# Editing a minibinder against a YdhG-like protein

A methionine on a loop of the target, a YdhG-like domain-containing protein from Alphaproteobacteria, meets several oily and aromatic side chains of a 78-residue helical minibinder. Nearby lie tyrosines, histidines and positively charged residues. All structures and outcomes here are computed, and none has been measured.

Target sequence: MSNDIAKFCTMVEDRFTPTIKALANIILQNDAAAIRSIGKMMSSDALLYCQQDIMKYAITCHAKHISLHLMPIYCYADIHTKYKNLIKAGKFQKGCINFSNLDDIPLMEIGQMIVECAAKPYPTQYQLDRLLK

Starting binder: SDRELFEELQRIFEEAKTEAELQRRFLELLEGSADGEESRRLQAEFRKFLAEQDIESLDDLKFAVWFFFQAHFPGAFR

The two are predicted to dock like this:
């Protein structure tokens, strides 16, 4: 079976590869319930992480930045607020972090954020309720 | 159905030429997605979500809309 991280990295510019590998491995190391695959987010190739077939994280590569998408920081404002204050090397939006400067990515803090995401219920009760409709 | 909403979303992404057009059409999609109370809640949540995004291009808006759609319509992806 091919390594999904290595395969995804053939689809992006070489300069993004170390950061993509680091982020993908941090998710693997800190949230074992999230299952990785190569998929699509919109029309873009993505490294997807799903829990119970619901997207939890994704890594996408753009022209000038890498996006780390995290459904838990959209769903749980306490995690979003905490890590927006601790992670200065990225640009926070409501459900993702955009990394344009790849030299200063704070991998320890990102790992801690993933640990906290993994500790929250997922899928959320709201998502489960939507699935029953 | 969620699948029909997903197909409509894809058409919106293919056809919309401006951020304003994309926003309008997605709000219409949300209006048709549920009864009046739930659709108004979804529209309000979407407006609140966008206020917290940094949208600099049409592509930025498409990714934000896609993320919101996945968060609120997880069944469309099954």
């Amino acid at each position: 079976m091919s390594n999904d991280i290595a395969k995804f990295c053939t689809m992006v510019e070489d300069r993004f590869t170390p950061t993509i590998k680091a982020l993908a491995n941090i998710i693997l190391q800190n949230d074992a319930a999230a299952i990785r695959s190569i998929g699509k987010m919109m029309s873009s190739d993505a490294l997807l992480y799903c829990q119970q077939d619901i997207m939890k994280y994704a890594i996408t590569c753009h022209a000038k930045h890498i996006s780390l998408h995290l459904m838990p920081i959209y769903c749980y404002a306490d995690i979003h607020t905490k890590y927006k204050n601790l992670i200065k090397a990225g640009k926070f939006q409501k459900g993702c972090i955009n990394f344009s400067n790849l030299d200063d990515i704070p991998l320890m803090e990102i790992g801690q954020m993933i640990v906290e995401c993994a500790a929250k219920p997922y899928p959320t009760q709201y998502q489960l309720d939507r699935l029953l409709k | 159905s969620d699948r029909e909403l997903f197909e409509e979303l894809q058409r919106i992404f293919e056809e919309a030429k401006t951020e304003a057009e994309l926003q309008r059409r997605f709000l219409e999609l949300l209006e048709g997605s549920a009864d009046g109370e739930e659709s108004r809640r979804l529209q309000a949540e979407f407006r609140k979500f966008l206020a917290e995004q940094d949208i600099e291009s049409l592509d930025d808006l498409k990714f934000a809309v896609w993320f919101f759609f996945q968060a609120h319509f997880p069944g469309a992806f099954r």

Each design edits the current lead, initially the starting binder, and is compared with it.

## F63->L

Binder F63, in helix 4, rests against target M41, M42 and H62. How would affinity compare with leucine here?

Prediction: Higher, and this becomes the current lead. L63 keeps only M41, while binder F68 gains target Y74. The smaller side chain may let the helix settle more comfortably.

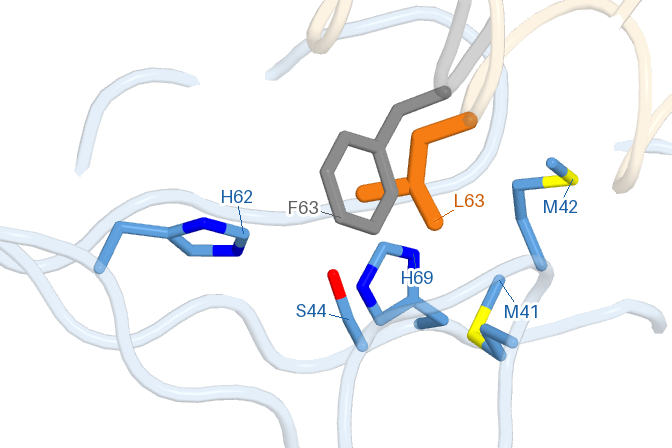
F63->L near target M41, M42 and H62, with the old side chain gray, the new one orange and target residues blue. Each close-up shows one of several predicted models, with close polar atoms joined by dashes; a bond that most other predictions lack is treated as absent in the text.

## F13->Y/E45->K/L63->A/W66->Y

Binder F13 touches target M42, E45 grazes Y74, L63 meets M41, and W66 covers both methionines. Do these edits help or spoil binding?

Prediction: They spoil it badly. Both new tyrosines keep the methionine contacts, but K45 and A63 find no stable partner. Reduced packing may contribute, though no single edit can be blamed.

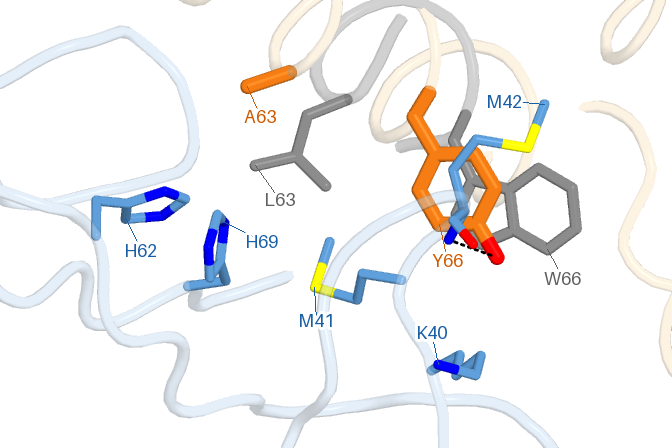
W66->Y and L63->A near target M41, M42 and H69.

## E38->K/R41->Q/E52->R/Q70->G

Binder E38 and R41 brush target Y126, E52 lies against K94, and Q70 against M55. What is the binding outcome?

Prediction: A large reduction. K38 sits near target K133, Q41 and R52 make no lasting contact, and G70 trades packing for a backbone hydrogen bond to target Q127. Turning acids into bases probably suits this positive surface poorly.

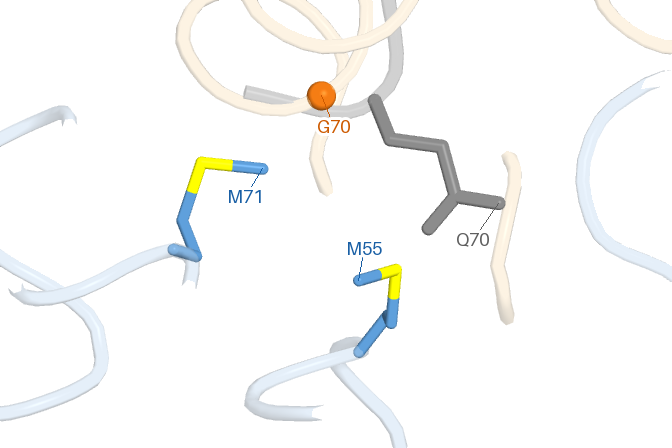
Q70->G near target M55 and M71.

## E38->G/E52->Y/Q53->L/H72->M

Binder E38 skims target Y126 and E52 touches K94. Q53 hydrogen-bonds to target Q93 and K94, and H72 to Y74 and R130. Suppose all four change: what happens?

Prediction: Binding would weaken sharply, with no reliable placement of the binder. Losing polar side chains at both loop and helix could be responsible.

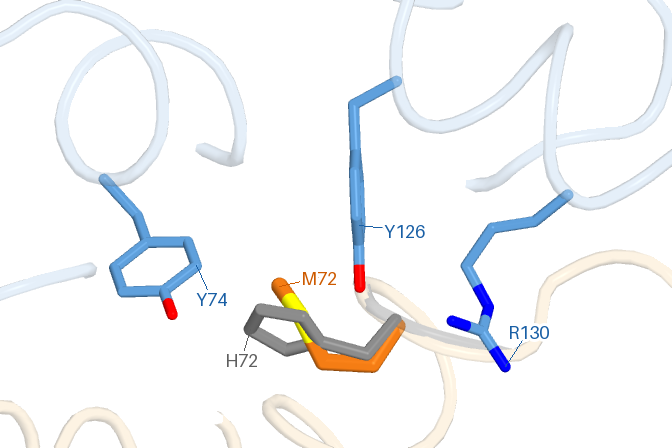
H72->M, laid onto the earlier pose, near target Y74, Y126 and R130.

## E45->D/D54->E/F68->H/H72->N

Binder E45, F68 and H72 all reach target Y74, and loop residue D54 forms a salt bridge with target K91. How would this version's affinity compare?

Prediction: Lower. H68 hydrogen-bonds to Y74 and N72 stays against target Y126, but D45 and E54 lack steady partners. Keeping an acid's charge may not suffice when its reach changes.

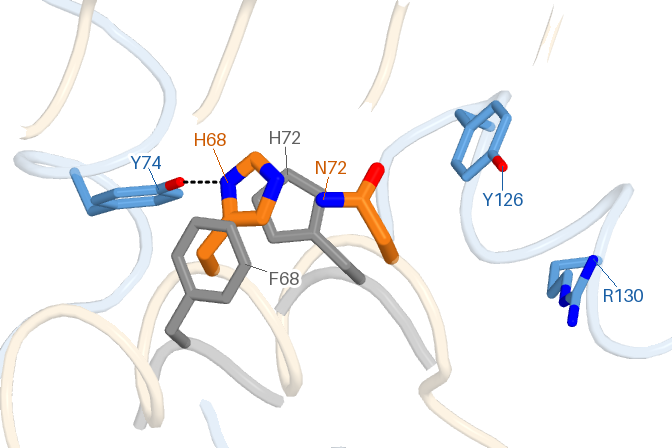
H72->N and F68->H near target Y74, Y126 and R130.

## E45->I/H72->D/F73->E/P74->L

Binder E45 and H72 meet target Y74, F73 leans on R130, and P74 nestles among I54, Q127, R130 and L131. Does replacing them help or hurt?

Prediction: It hurts greatly, leaving no trustworthy bound arrangement. Removing two aromatic rings and a rigid proline may unsettle the turn after helix 4.

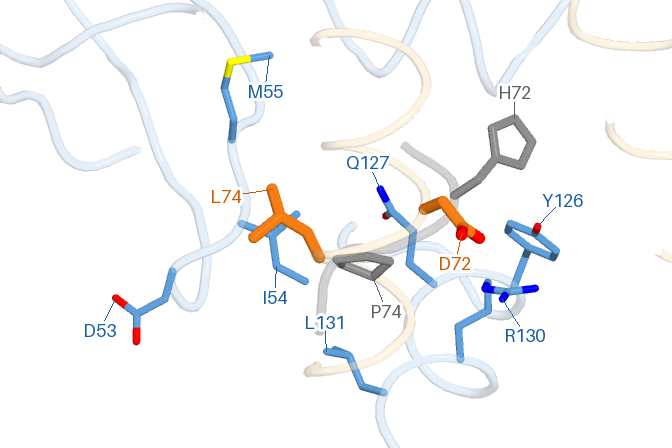
P74->L and H72->D, laid onto the earlier pose, near target I54, Y126, R130 and L131.

## H72->N

Binder H72, ending helix 4, touches target Y74 and Y126, and its backbone bonds to R130. What comes of this edit alone?

Prediction: No meaningful shift, so the current lead stays. N72 hydrogen-bonds to Y126 and preserves the backbone bond. A neutral polar side chain seems adequate, suggesting that this edit alone does not explain the earlier loss involving it.

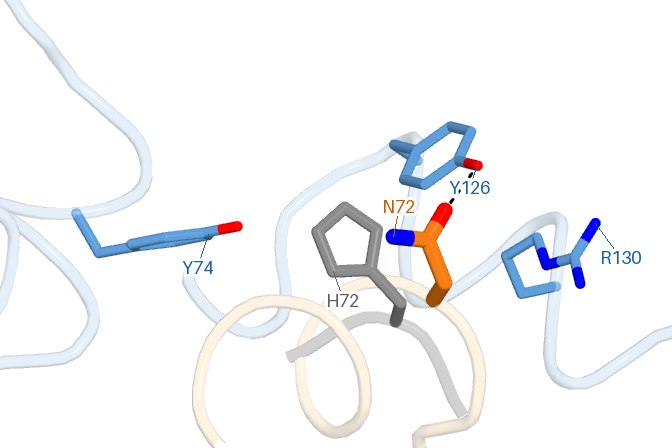
H72->N near target Y74, Y126 and R130.

## E45->F

Binder E45, in helix 3, only grazes target Y74. Suppose it becomes phenylalanine: what happens to binding?

Prediction: It would weaken greatly. F45 finds no steady contact, and binder F67 and F68 lose target L70 and Y74, respectively. The ring may disturb neighbouring packing indirectly.

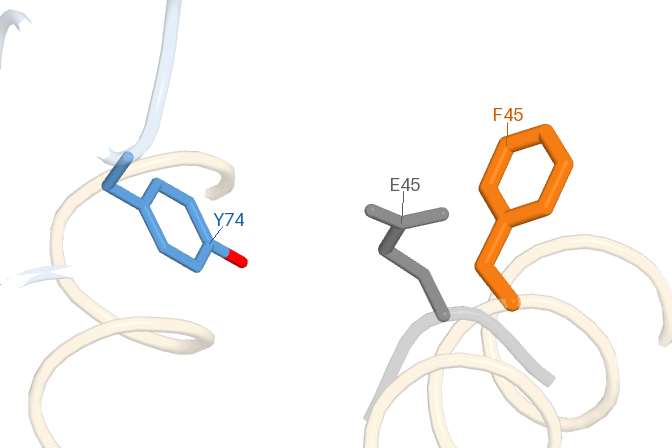
E45->F near target Y74.

## R78->Y

The binder's terminal R78 lies against target L131. How would affinity compare with tyrosine there?

Prediction: Much lower. Y78 has no lasting contact, and distant ones also slip, including binder L63 with target M41. The local change hardly explains so large a drop.

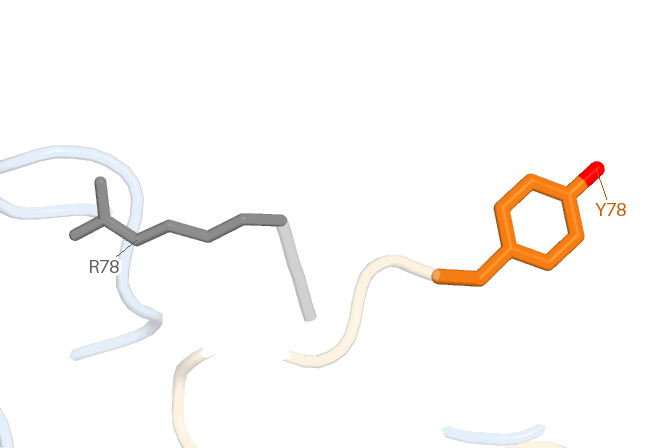
R78->Y, with the old binder laid onto the new pose and no target residue close enough to draw.

## W66->I

Binder W66, in helix 4, covers target M41 and M42. Does isoleucine improve or spoil binding?

Prediction: It spoils it severely. I66 still touches both methionines, but the binder sits differently. Tryptophan's broad, flat ring probably sets the orientation in a way a small branched group cannot.

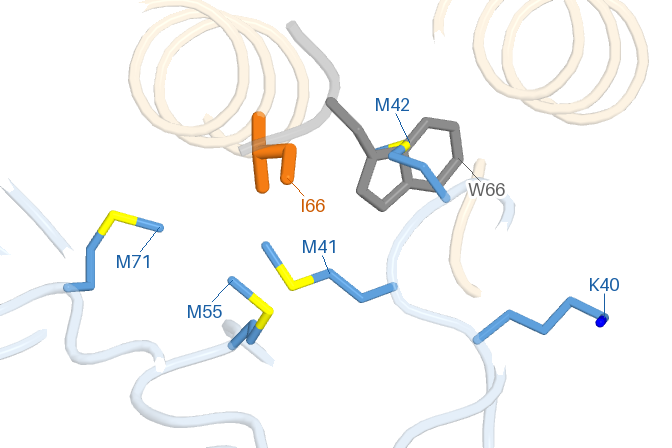
W66->I near target M41, M42 and M55.

## L63->Q

Binder L63 rests on target M41. What is the outcome with glutamine?

Prediction: A large reduction. Q63 hydrogen-bonds to target S44 and H62, but binder Q53 loses its bonds to target Q93 and K94, and F68 leaves Y74. New hydrogen bonds need not mean a better overall fit.

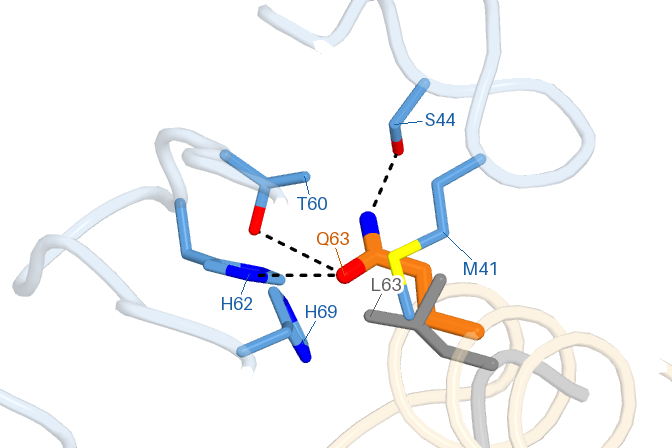
L63->Q near target M41, S44 and H62.

## L63->S

Suppose binder L63, which touches target M41, shrinks to serine. What happens?

Prediction: Probably little change, and the current lead stays. S63 just skims target M42, Q93 and C96. Binder Q53 loses the same bonds as with glutamine, so that loss alone explains little. Side-chain size and shape may matter more here than oiliness.

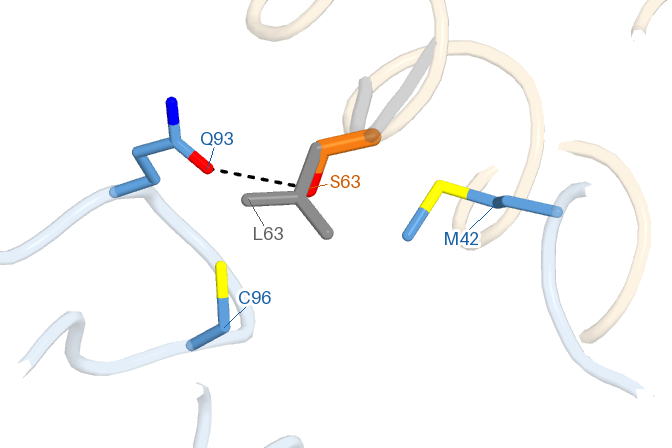
L63->S, with the old binder laid onto the new pose, near target M42, Q93 and C96.

## F67->M

Binder F67, in helix 4, fills a patch including target M41, M55, H69, M71, Y74 and G95. How would affinity compare with methionine?

Prediction: Much lower. M67 touches only target M71 and Q127. The flexible chain apparently drifts from the patch, so being hydrophobic is not enough.

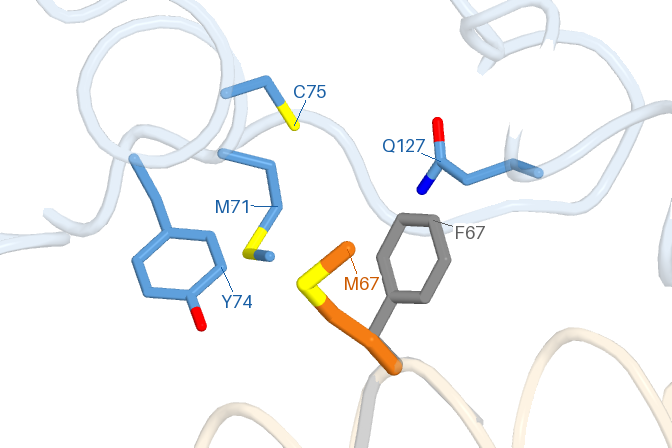
F67->M, with the old binder laid onto the new pose, near target M71, Y74 and Q127.

## F13->W

Binder F13, in helix 1, sits against target M42. Does a bigger ring help or hurt?

Prediction: It tends to hurt. W13 still meets only M42, while contacts around target Q93 and K94 rearrange. The extra bulk may nudge the binder without adding useful packing.

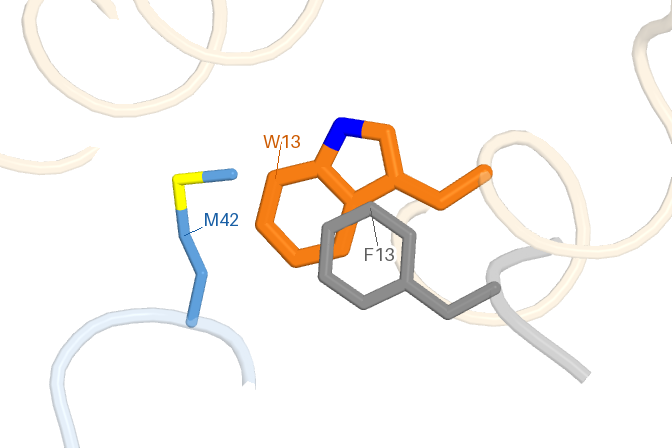
F13->W near target M42.

## A71->F

Binder A71, in helix 4, faces target M71 and Y74. What is the outcome with phenylalanine?

Prediction: An improvement, making this the current lead. F71 keeps both partners and reaches target C75, Y126 and Q127. It probably fills space that alanine leaves empty between target helices.

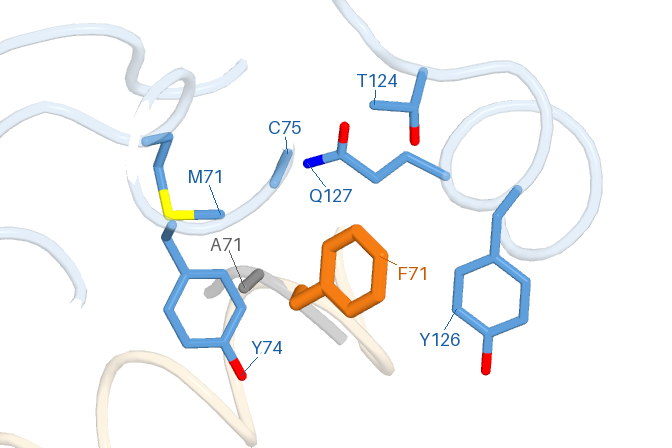
A71->F near target M71, Y74, C75, Y126 and Q127.

## F67->D

Binder F67 now contacts target M41, H69, M71, Y74, G95 and C96. Suppose it becomes aspartate: what happens?

Prediction: Probably little change, so the edit is not kept. D67 hydrogen-bonds to H69 and stays against Y74 and G95. That bond, unavailable to methionine's oily chain in the earlier design, may offset lost packing; binder F71 may also help.

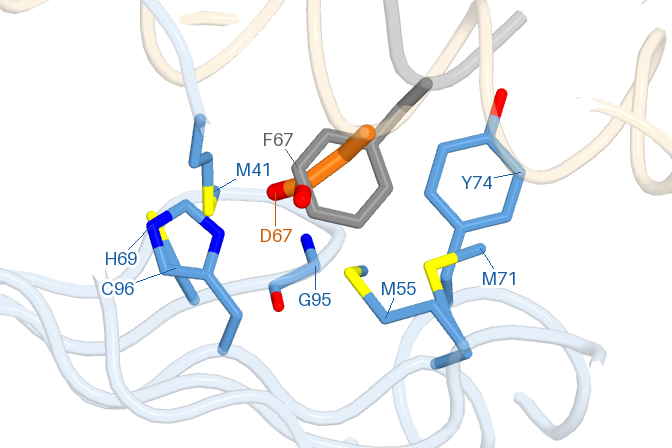
F67->D near target H69, Y74 and G95.

## R41->L

Binder R41, in helix 3, hydrogen-bonds to target Y126 but lies near the positive R130. How would affinity compare with leucine?

Prediction: Roughly unchanged, and the current lead stays. L41 makes no steady contact. Losing a hydrogen bond and relieving repulsion may cancel out.

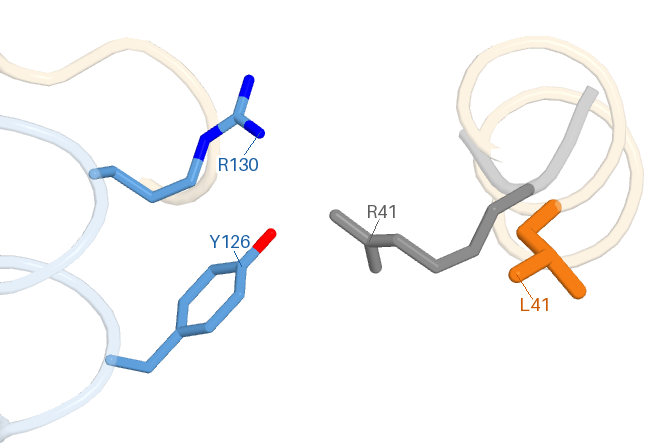
R41->L near target Y126 and R130.

## G75->L

Binder G75, in the tail loop, lightly brushes target L131. Does leucine improve or spoil binding?

Prediction: It tends to spoil it, although L75 now presses against L131. The loop may need glycine's backbone freedom more than another contact.

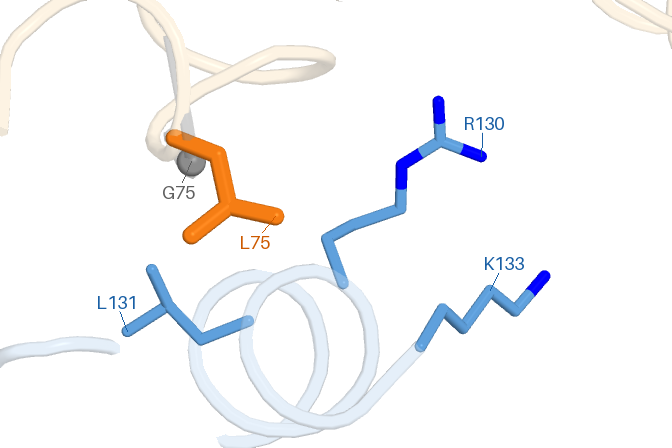
G75->L near target R130, L131 and K133.

## Q43->A/D60->E/L63->N/F67->D

Binder Q43 has no steady partner, D60 skims target Q93, L63 touches C96, and F67 occupies the patch around H69 and Y74. What is the combined outcome?

Prediction: An improvement, and all four edits are kept. E60 forms a salt bridge with target K91. N63 hydrogen-bonds to target H62, S67, H69, Q93 and N98, D67 also bonds to H69, and A43 stays off the interface. A polar network plausibly explains the gain, but no edit can take sole credit.

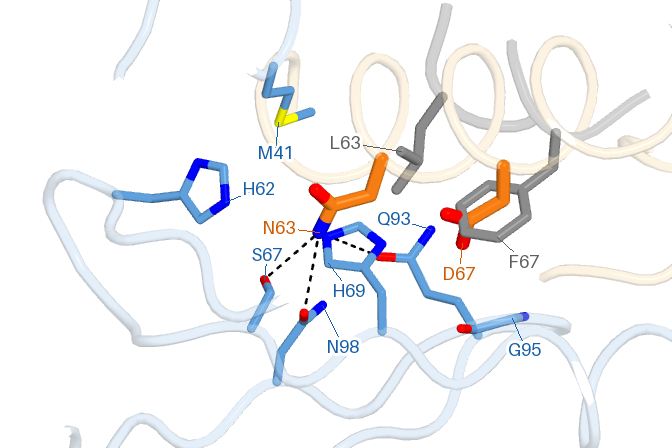
F67->D and L63->N near target H62, S67, H69, Q93 and N98.

## The resulting binder

The best design carries Q43->A/D60->E/F63->N/F67->D/A71->F. It is predicted to bind far better than the start, with a confidently modelled interface.

Its sequence: SDRELFEELQRIFEEAKTEAELQRRFLELLEGSADGEESRRLAAEFRKFLAEQDIESLDELKNAVWDFFQFHFPGAFR

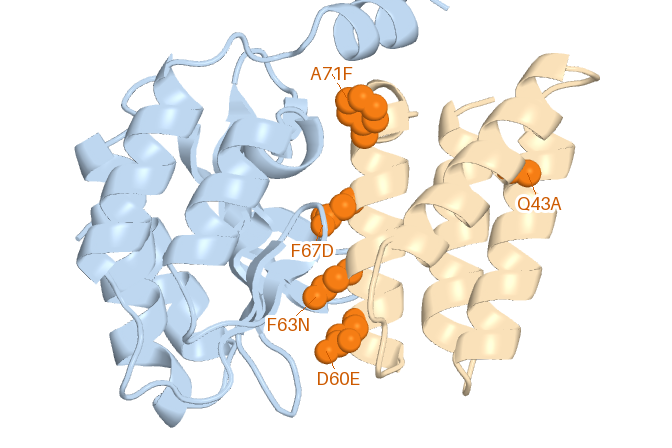
The final complex, with the target pale blue, the binder pale orange and side chains that differ from the start as orange spheres.

## What this target wants

The predictions favor an interface carried by binder helix 4. They favor tryptophan at 66, which ends up against target M41, L48, M55 and H69, and phenylalanine at 71, between target Y74 and Y126. Beside these rings, binder E60, N63 and D67 work as a set, offering an acid to target K91 and short hydrogen-bonding groups around H69.

At the edges, the predictions favor keeping binder F13 against target M42, along with E45, G75 and R78. Binder P74 stays against target I54 and L131, though it is never edited alone. Position 72 accepts histidine or asparagine, and 41 tolerates leucine.

They disfavor isoleucine at binder position 66, glutamine at 63, methionine at 67, and larger hydrophobic groups at 13, 45 or 75. More tentatively, they discourage added positive charge facing the target's lysines.